Scientist: The target is a DUF4340 domain-containing protein: MNELIEVTYTSDAGSILPELQWHEEIIVNEDAVTFLRNGKTPDTKVNAGTWNVQTDEKTLQALFSALKNVDCANIKRIEPTDPPDGGGTETYILRFADETTCSLYFDPGTSYENGDFVVKPVQNFMQALAFPPEALNRYID

The starting binder is a nanobody: QVQLQESGGGLVQPGGSLRLSCAASGSDVGNYDVGWYRQPPGKQREWVATIFKFGGTFYADSVKGRFAISRDNAKNTVYLQMNDLKPEDTAVYYCNAKGAGQNSWGQGTQVTVSS

Computed backbone of the complex, before any changes:
């Protein structure tokens, strides 16, 4: 069994004004959690930056333990029959020591059969994070 | 997909308080940016407040200092605490959840502020 070494979550804004469009990432390895946010224009109103997010070892170990045996071949993308207009996107990426990846990409209306084996542990982990105060607001005043 | 149901609206005198609830089902509310919007009689819907999925809160100038948005993940609910209510706060209040390719709205709850 190949070792899980990194978990990445990404999120991108849907159809909104260019100066409000954002991209967010949470990048997790066994030692650290990095949060970044970027705008997409030089005049962006997005509160951009890269931050280390404090978390405890127990929370990190719980995430990697939950994900280490995920059967990526058994996760199947389901296309929506009537996809909604607009909306953003999300990606969940598991990267293993041999450079293989398990990736779930959610554009509007998409789901994955057995996707909760990846999505739920990552979402639970992110809900437990304590972000630095300067990173909390997506937009600068 | 996430479904949203508002409650807690009603008739209140100026200076009074109400707490609105936006109960989510079908998904965890903490995975979404959740906003409150309101539609005054005869006017377009306007943004009131947002709680972002990773924490921060943001308010329209007209409600800043009087309204507070919060989230209780255990109850899968977002709240709007409205204090020092004024007649111009009279509106149908809607909650909205954005995330994971979704943009979901509740059905609304009426708030009426009058003497």
């Amino acid at each position: 069994m190949n070792e899980l070494i990194e978990v990445t979550y990404t999120s991108d804004a849907g159809s909104i004004l260019p100066e409000l469009q954002w991209h967010e990432e949470i990048i997790v390895n066994e030692d650290a959690v990095t949060f970044l946010r970027n705008g997409k224009t030089p005049d962006t109103k997005v509160n951009a930056g890269t931050w280390n997010v404090q978390t405890d070892e127990k929370t990190l170990q719980a995430l990697f333990s939950a994900l280490k045996n995920v059967d990526c071949a058994n996760i199947k993308r389901i296309e929506p029959t009537d996809p909604p207009d607009g909306g953003g996107t999300e990606t969940y990426i598991l990267r293993f020591a041999d450079e293989t990846t398990c990736s779930l990409y959610f554009d509007p209306g998409t789901s994955y059969e057995n996707g909760d084996f990846v999505v739920k542990p990552v979402q639970n982990f992110m809900q437990a994070l304590a972000f630095p105060p300067e990173a909390l607001n997506r937009y600068i005043d | 997909q996430v479904q949203l149901q508002e409650s807690g609206g009603g008739l209140v005198q100026p200076g009074g308080s109400l707490r609105l609830s936006c109960a989510a089902s079908g998904s965890d509310v903490g995975n979404y940016d959740v906003g409150w919007y309101r539609q005054p009689p005869g006017k377009q819907r306007e943004w009131v407040a947002t709680i972002f999925k990773f924490g921060g809160t943001f308010y329209a100038d007209s409600v800043k200092g009087r309204f507070a948005i919060s989230r209780d993940n255990a109850k899968n609910t977002v709240y709007l605490q409205m204090n020092d209510l004024k007649p111009e706060d009279t509106a149908v209040y809607y909650c909205n959840a954005k995330g994971a390719g979704q943009n979901s709205w509740g059905q609304g709850t009426q708030v009426t502020v009058s003497s």

Where do they meet?

Colleague: Numbering each chain sequentially, the binder's CDR2 loop sets Phe54 among target Tyr9, Ile26, Phe35, Met126 and Phe131, and lies along the target loop from Asn137 to Tyr139. CDR1 reaches target Arg138 and a helix bearing Gln123 and Gln127. All structures and binding outcomes here are computed, not measured.

Scientist: What does leucine in place of Phe52 do, with phenylalanine in place of Gly56?

Colleague: The design ranks far lower, with no reliable pose. In CDR2, Phe52 rests against target Asn137, Arg138 and Tyr139, while Gly56 grazes target Leu136 and Asn137. Removing one ring or crowding in another could be responsible.

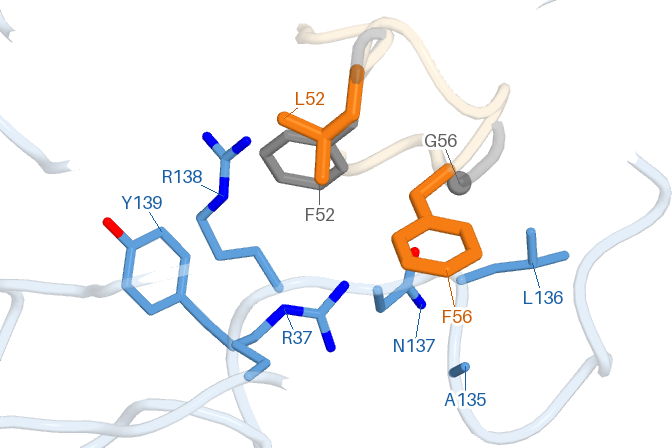
Leu52 and Phe56 overlaid near target Leu136 to Tyr139, with old side chains gray, new ones orange and target residues blue. Throughout, dashed lines are the polar contacts of just the one model drawn; only those that persist from model to model count as bonds in the text.

Scientist: And serine in place of Asn31, with histidine in place of Phe52?

Colleague: A large predicted loss, and placement becomes uncertain. Asn31 hydrogen-bonds to target Gln123 and Gln127, which serine may be too short to span. Histidine also makes a packing ring more polar.

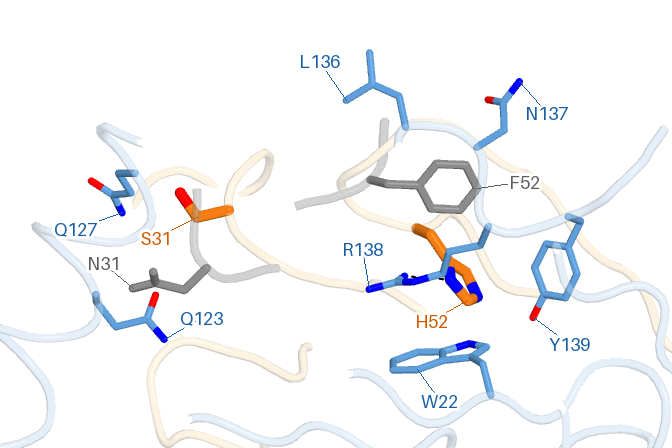
Ser31 and His52 with target Gln123, Gln127, Arg138 and Tyr139.

Scientist: Leucine in place of Phe54, plus arginine in place of Gly55?

Colleague: That ranks far lower, without a convincing pose. Leucine may underfill Phe54's hydrophobic pocket, or arginine may not fit beside target Leu136.

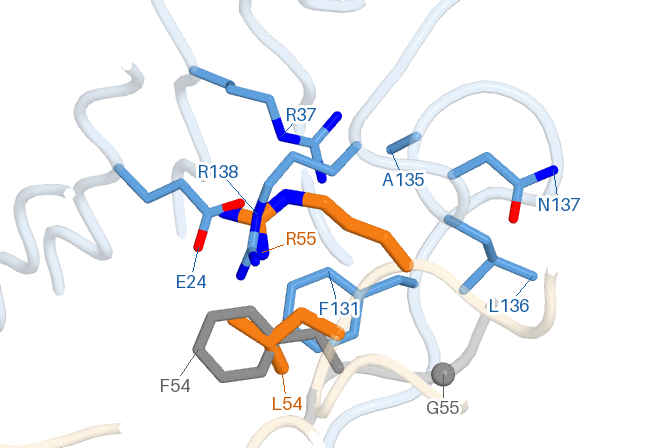
Leu54 and Arg55 overlaid near target Arg37, Phe131 and Leu136.

Scientist: What about isoleucine in place of Gly101?

Colleague: The predicted effect is strongly negative. This CDR3 glycine brushes target Pro84, Gly87, Gly88, Pro108 and Gly109. The variant has no dependable pose, so contacts cannot explain the drop.

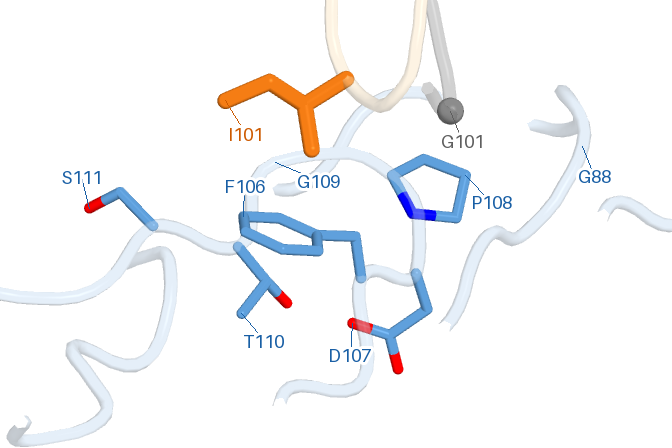
Ile101 with target Gly88, Phe106 and Pro108.

Scientist: Histidine in place of Asp33, and tryptophan in place of Phe54?

Colleague: They are predicted to destabilize the complex greatly, leaving its geometry unresolved. Histidine removes the charge behind Asp33's salt bridge to target Arg138, and tryptophan may overfill the pocket.

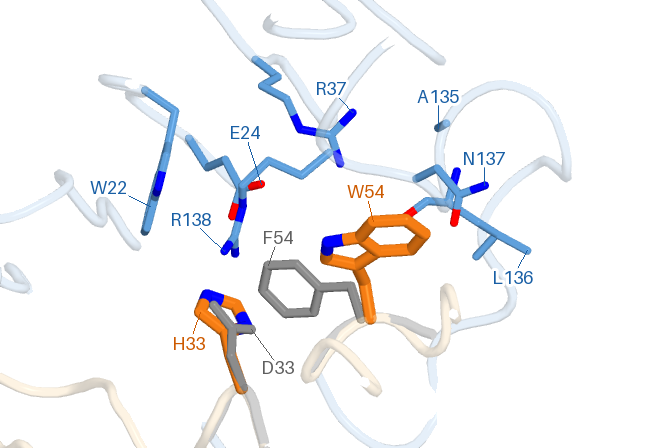
His33 and Trp54 overlaid near target Glu24, Leu136 and Arg138.

Scientist: Serine in place of Asp28, with phenylalanine in place of Lys98?

Colleague: This step ranks higher and becomes the working design. In CDR1, Asp28 only skims target Asn124 and Gln127, whereas serine hydrogen-bonds to Gln127. In CDR3, Lys98 has no lasting partner, whereas phenylalanine lies against target Trp22 and Gly87. The hydrogen bond, the aromatic packing or both may help.

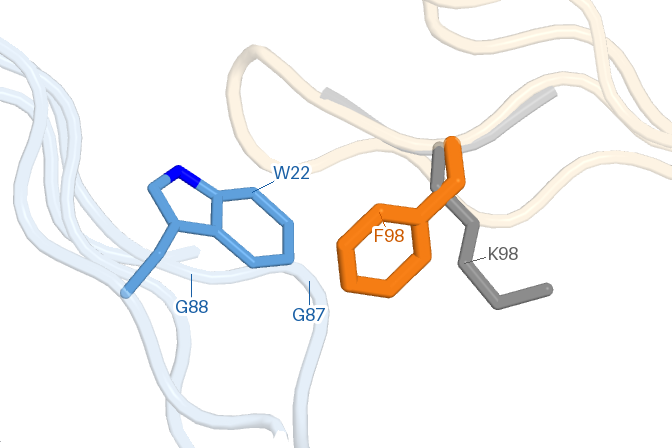
Phe98 with target Trp22, Gly87 and Gly88.

Scientist: From there, glutamine in place of Phe52 and tyrosine in place of Gln102?

Colleague: A large predicted loss, with no settled pose. Glutamine probably cannot replace the ring against target Arg138 and Tyr139, though added bulk at 102, beside target Gly87, could also hurt.

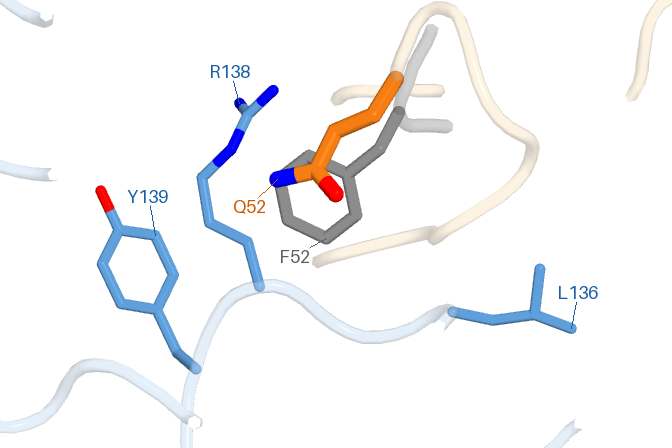
Gln52 with target Leu136, Arg138 and Tyr139.

Scientist: How does arginine in place of Phe58 fare?

Colleague: It ranks far lower. This CDR2 position still touches target Tyr139 and adds a salt bridge to target Asp141, so the local contacts don't explain it. The pose shifts, perhaps costing more than an ion pair returns.

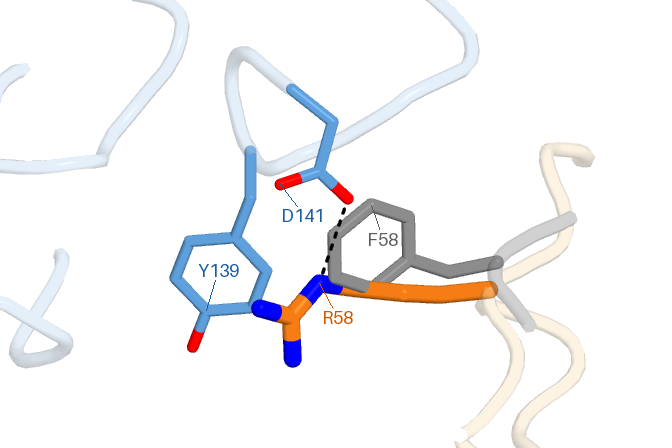
Arg58 with target Tyr139 and Asp141.

Scientist: And isoleucine in place of Gly101, on this working design?

Colleague: A predicted gain, and it is kept. Where glycine makes only glancing contact, isoleucine nestles against target Thr89, Glu90, Phe106, Asp107 and Pro108. Binder Gly56 gains a backbone hydrogen bond to target Leu136, while binder Phe58 and Phe98 reach target Asn137 and Ile16, respectively. In exchange, binder Lys53 loses a salt bridge to target Glu90, and binder Phe54 and Phe98 leave target Met126 and Gly87.

The same mutation ranks far lower on the starting design, so its value depends on Ser28, Phe98 or both. Plausibly, Phe98 holds CDR3 where isoleucine can fit.

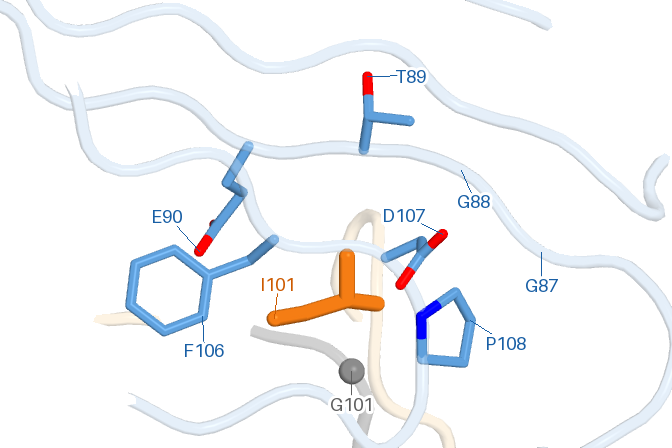
Ile101 with target Thr89, Glu90, Phe106, Asp107 and Pro108.

Scientist: Valine in place of Phe54?

Colleague: The predicted effect is negative. Phenylalanine sits against target Glu24, Phe35 and Phe131, but valine meets target Leu20 and Tyr139 in a different pose. It seems too small to anchor CDR2 in the pocket.

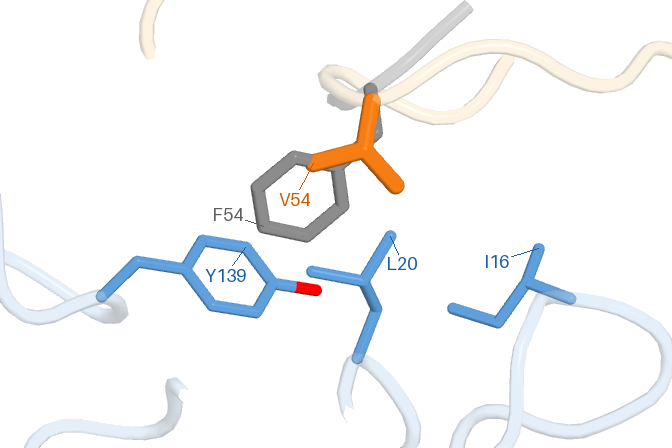
Val54 with target Leu20 and Tyr139, the old binder overlaid.

Scientist: Asparagine in place of Asp33, with alanine in place of Gly99?

Colleague: That ranks far lower, and no clear pose emerges. Asparagine keeps aspartate's shape but lacks its charge for target Arg138. Alanine could also crowd target Trp22, which Gly99 lightly touches.

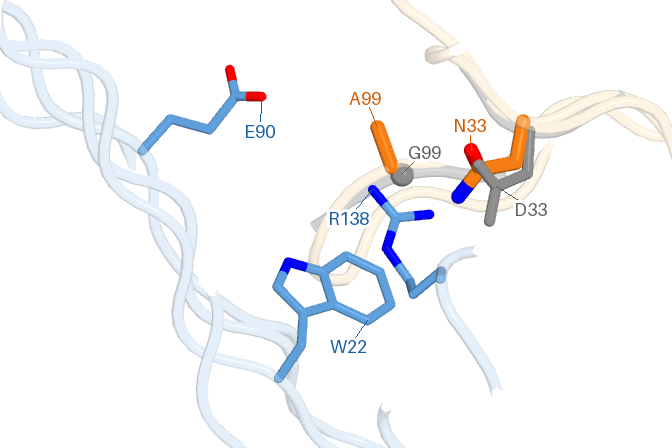
Asn33 and Ala99 overlaid near target Trp22, Glu90 and Arg138.

Scientist: What about alanine in place of Asp33 alone?

Colleague: It is predicted to destabilize the complex severely, with no trustworthy pose. This isolates Asp33 and suggests that its salt bridge to target Arg138 is a main anchor.

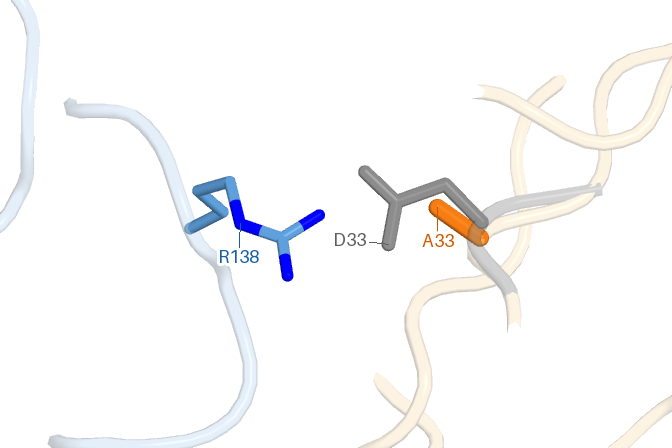
Ala33 overlaid near target Arg138.

Scientist: Leucine in place of Gly30, and tyrosine in place of Asp33?

Colleague: Another large predicted loss, with placement in doubt. Tyrosine cannot form that salt bridge, and leucine adds bulk where Gly30 just reaches target Gln127.

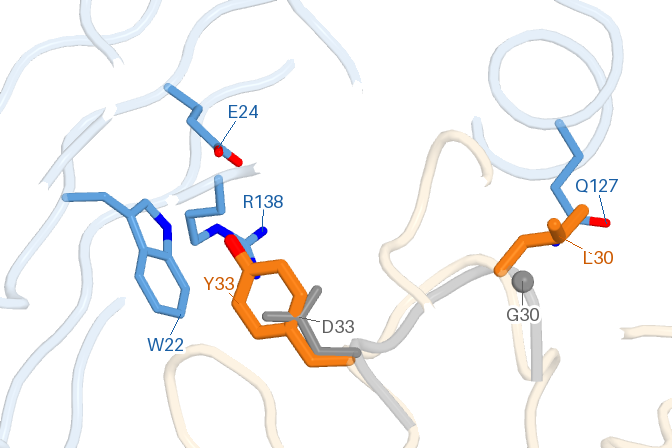
Leu30 and Tyr33 overlaid near target Gln127 and Arg138.

Scientist: Tyrosine in place of Phe54, with valine in place of Ile101?

Colleague: The pair ranks higher and is carried forward. Tyrosine retains the ring's contacts with target Glu24, Phe35 and Phe131, adds Leu136, and hydrogen-bonds to Glu24. That appears to suit a hydrophobic pocket with an acidic edge. Valine keeps isoleucine's partners except target Pro108. Neither mutation is tried alone, so the credit can't be divided.

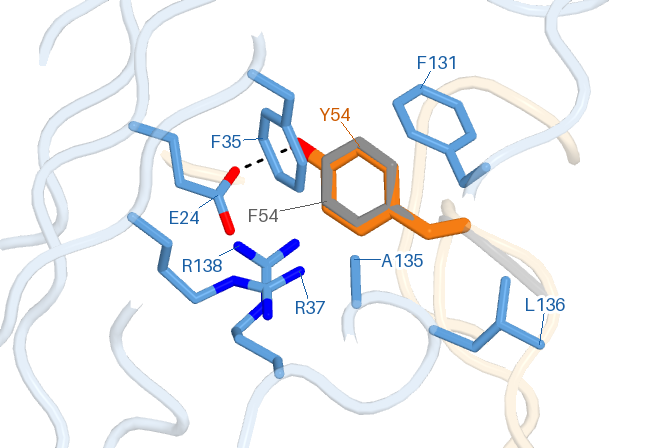
Tyr54 with target Glu24, Phe35, Phe131 and Leu136.

Scientist: Isoleucine in place of Phe98, and lysine in place of Val101?

Colleague: The predicted effect is strongly negative. Position 98 lets go of target Ile16 and Trp22, and 101 of target Thr89, Glu90, Phe106 and Asp107. Neither finds a steady new partner, suggesting that CDR3 needs the flat ring, the compact nonpolar group or both.

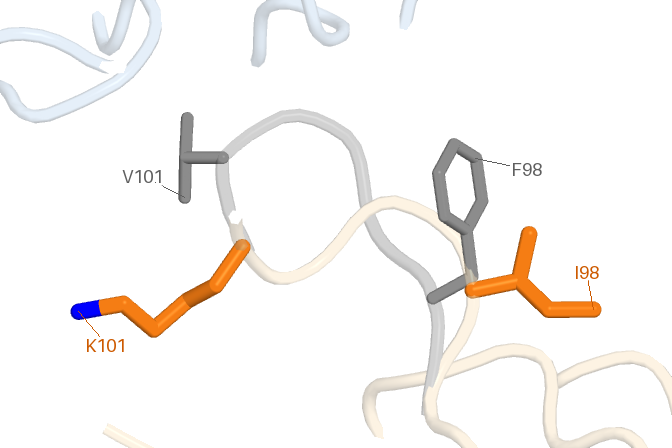
Ile98 and Lys101, with the old binder overlaid on the new pose.

Scientist: Arginine in place of Tyr54, plus leucine in place of Phe98?

Colleague: This step ranks far lower and yields no credible pose. Arginine could in principle pair with target Glu24, but burying charge beside target Phe35 and Phe131 is probably costly. Leucine also removes the ring facing target Trp22.

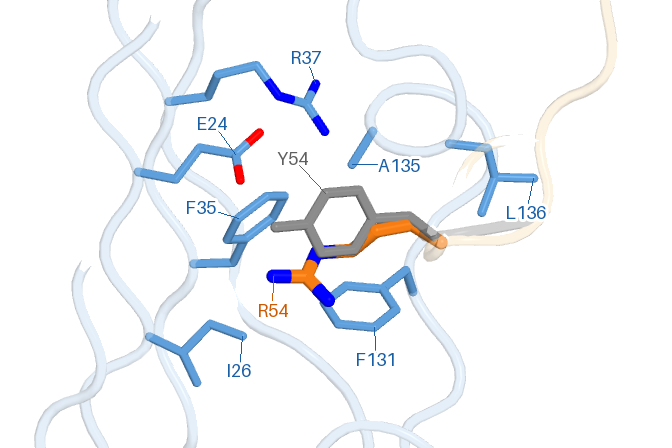
Arg54 overlaid near target Glu24, Phe35 and Phe131.

Scientist: Phenylalanine in place of Gly56, with leucine in place of Val101?

Colleague: A large predicted loss, with the arrangement undetermined. Bulk at 56 may disrupt its backbone hydrogen bond to target Leu136. Leucine branches farther out than valine or isoleucine and may fit poorly by target Phe106.

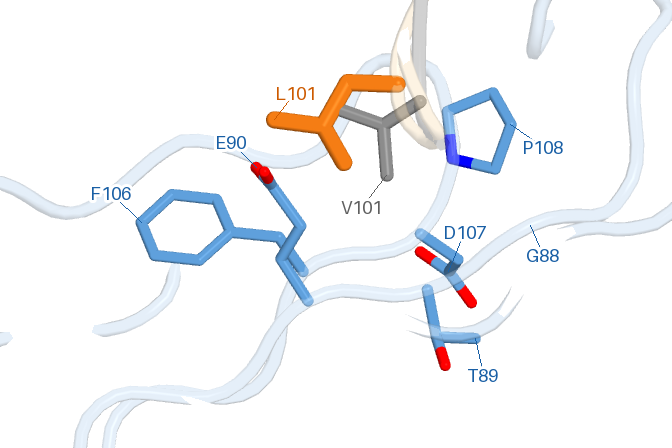
Leu101 overlaid near target Thr89, Glu90 and Phe106.

Scientist: And aspartate in place of Ser28, with glycine in place of Val101?

Colleague: These reversions rank far lower, without a firm pose. They remove both the serine bonded to target Gln127 and the side chain lying against target Thr89 and Phe106, so either could matter.

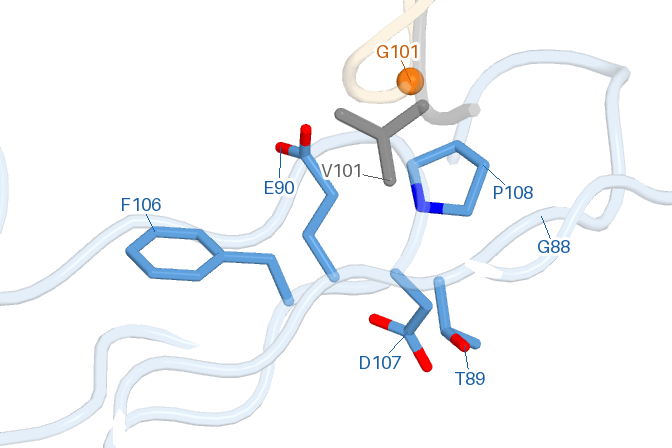
Gly101 overlaid near target Thr89, Phe106 and Asp107.

Scientist: Which design ranks highest overall?

Colleague: The one carrying Ser28, Tyr54, Phe98 and Val101. It ranks far higher than the start, with a confidently predicted interface: QVQLQESGGGLVQPGGSLRLSCAASGSSVGNYDVGWYRQPPGKQREWVATIFKYGGTFYADSVKGRFAISRDNAKNTVYLQMNDLKPEDTAVYYCNAFGAVQNSWGQGTQVTVSS

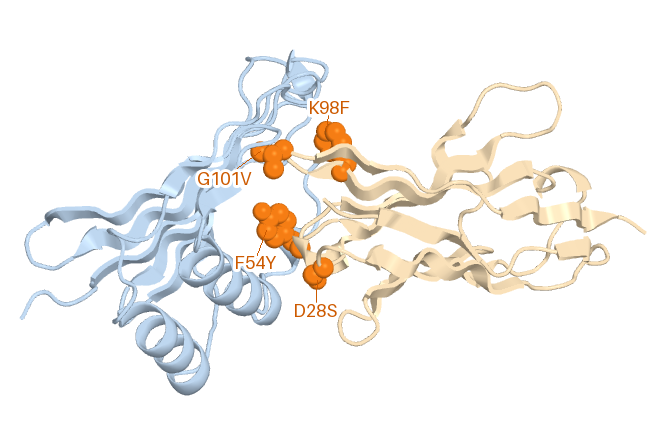
The final complex, target pale blue and binder pale orange, with side chains that differ from the start as orange spheres.

Scientist: What does this target want from a binder?

Colleague: In CDR1, the predictions favor aspartate at 33 for target Arg138, with Ser28 and Asn31 hydrogen-bonding to the helix glutamines. In CDR2, they favor phenylalanines at 52 and 58 along the target's Tyr139 loop, and a six-membered ring at 54, where tyrosine can also bond to target Glu24. The binder backbone at Gly56, Thr57 and Ala100 bonds to target Leu136, Asn137 and Gly88, and binder Lys53 bonds to target Tyr9. In CDR3, they favor phenylalanine at 98 against target Trp22, and valine or isoleucine at 101 once Ser28 and Phe98 are present.

They disfavor neutralizing 33, shrinking 54 and putting arginine at 58. Replacing Phe52 or enlarging Gly55 or Gly56 also looks risky, though that evidence comes only from paired mutations.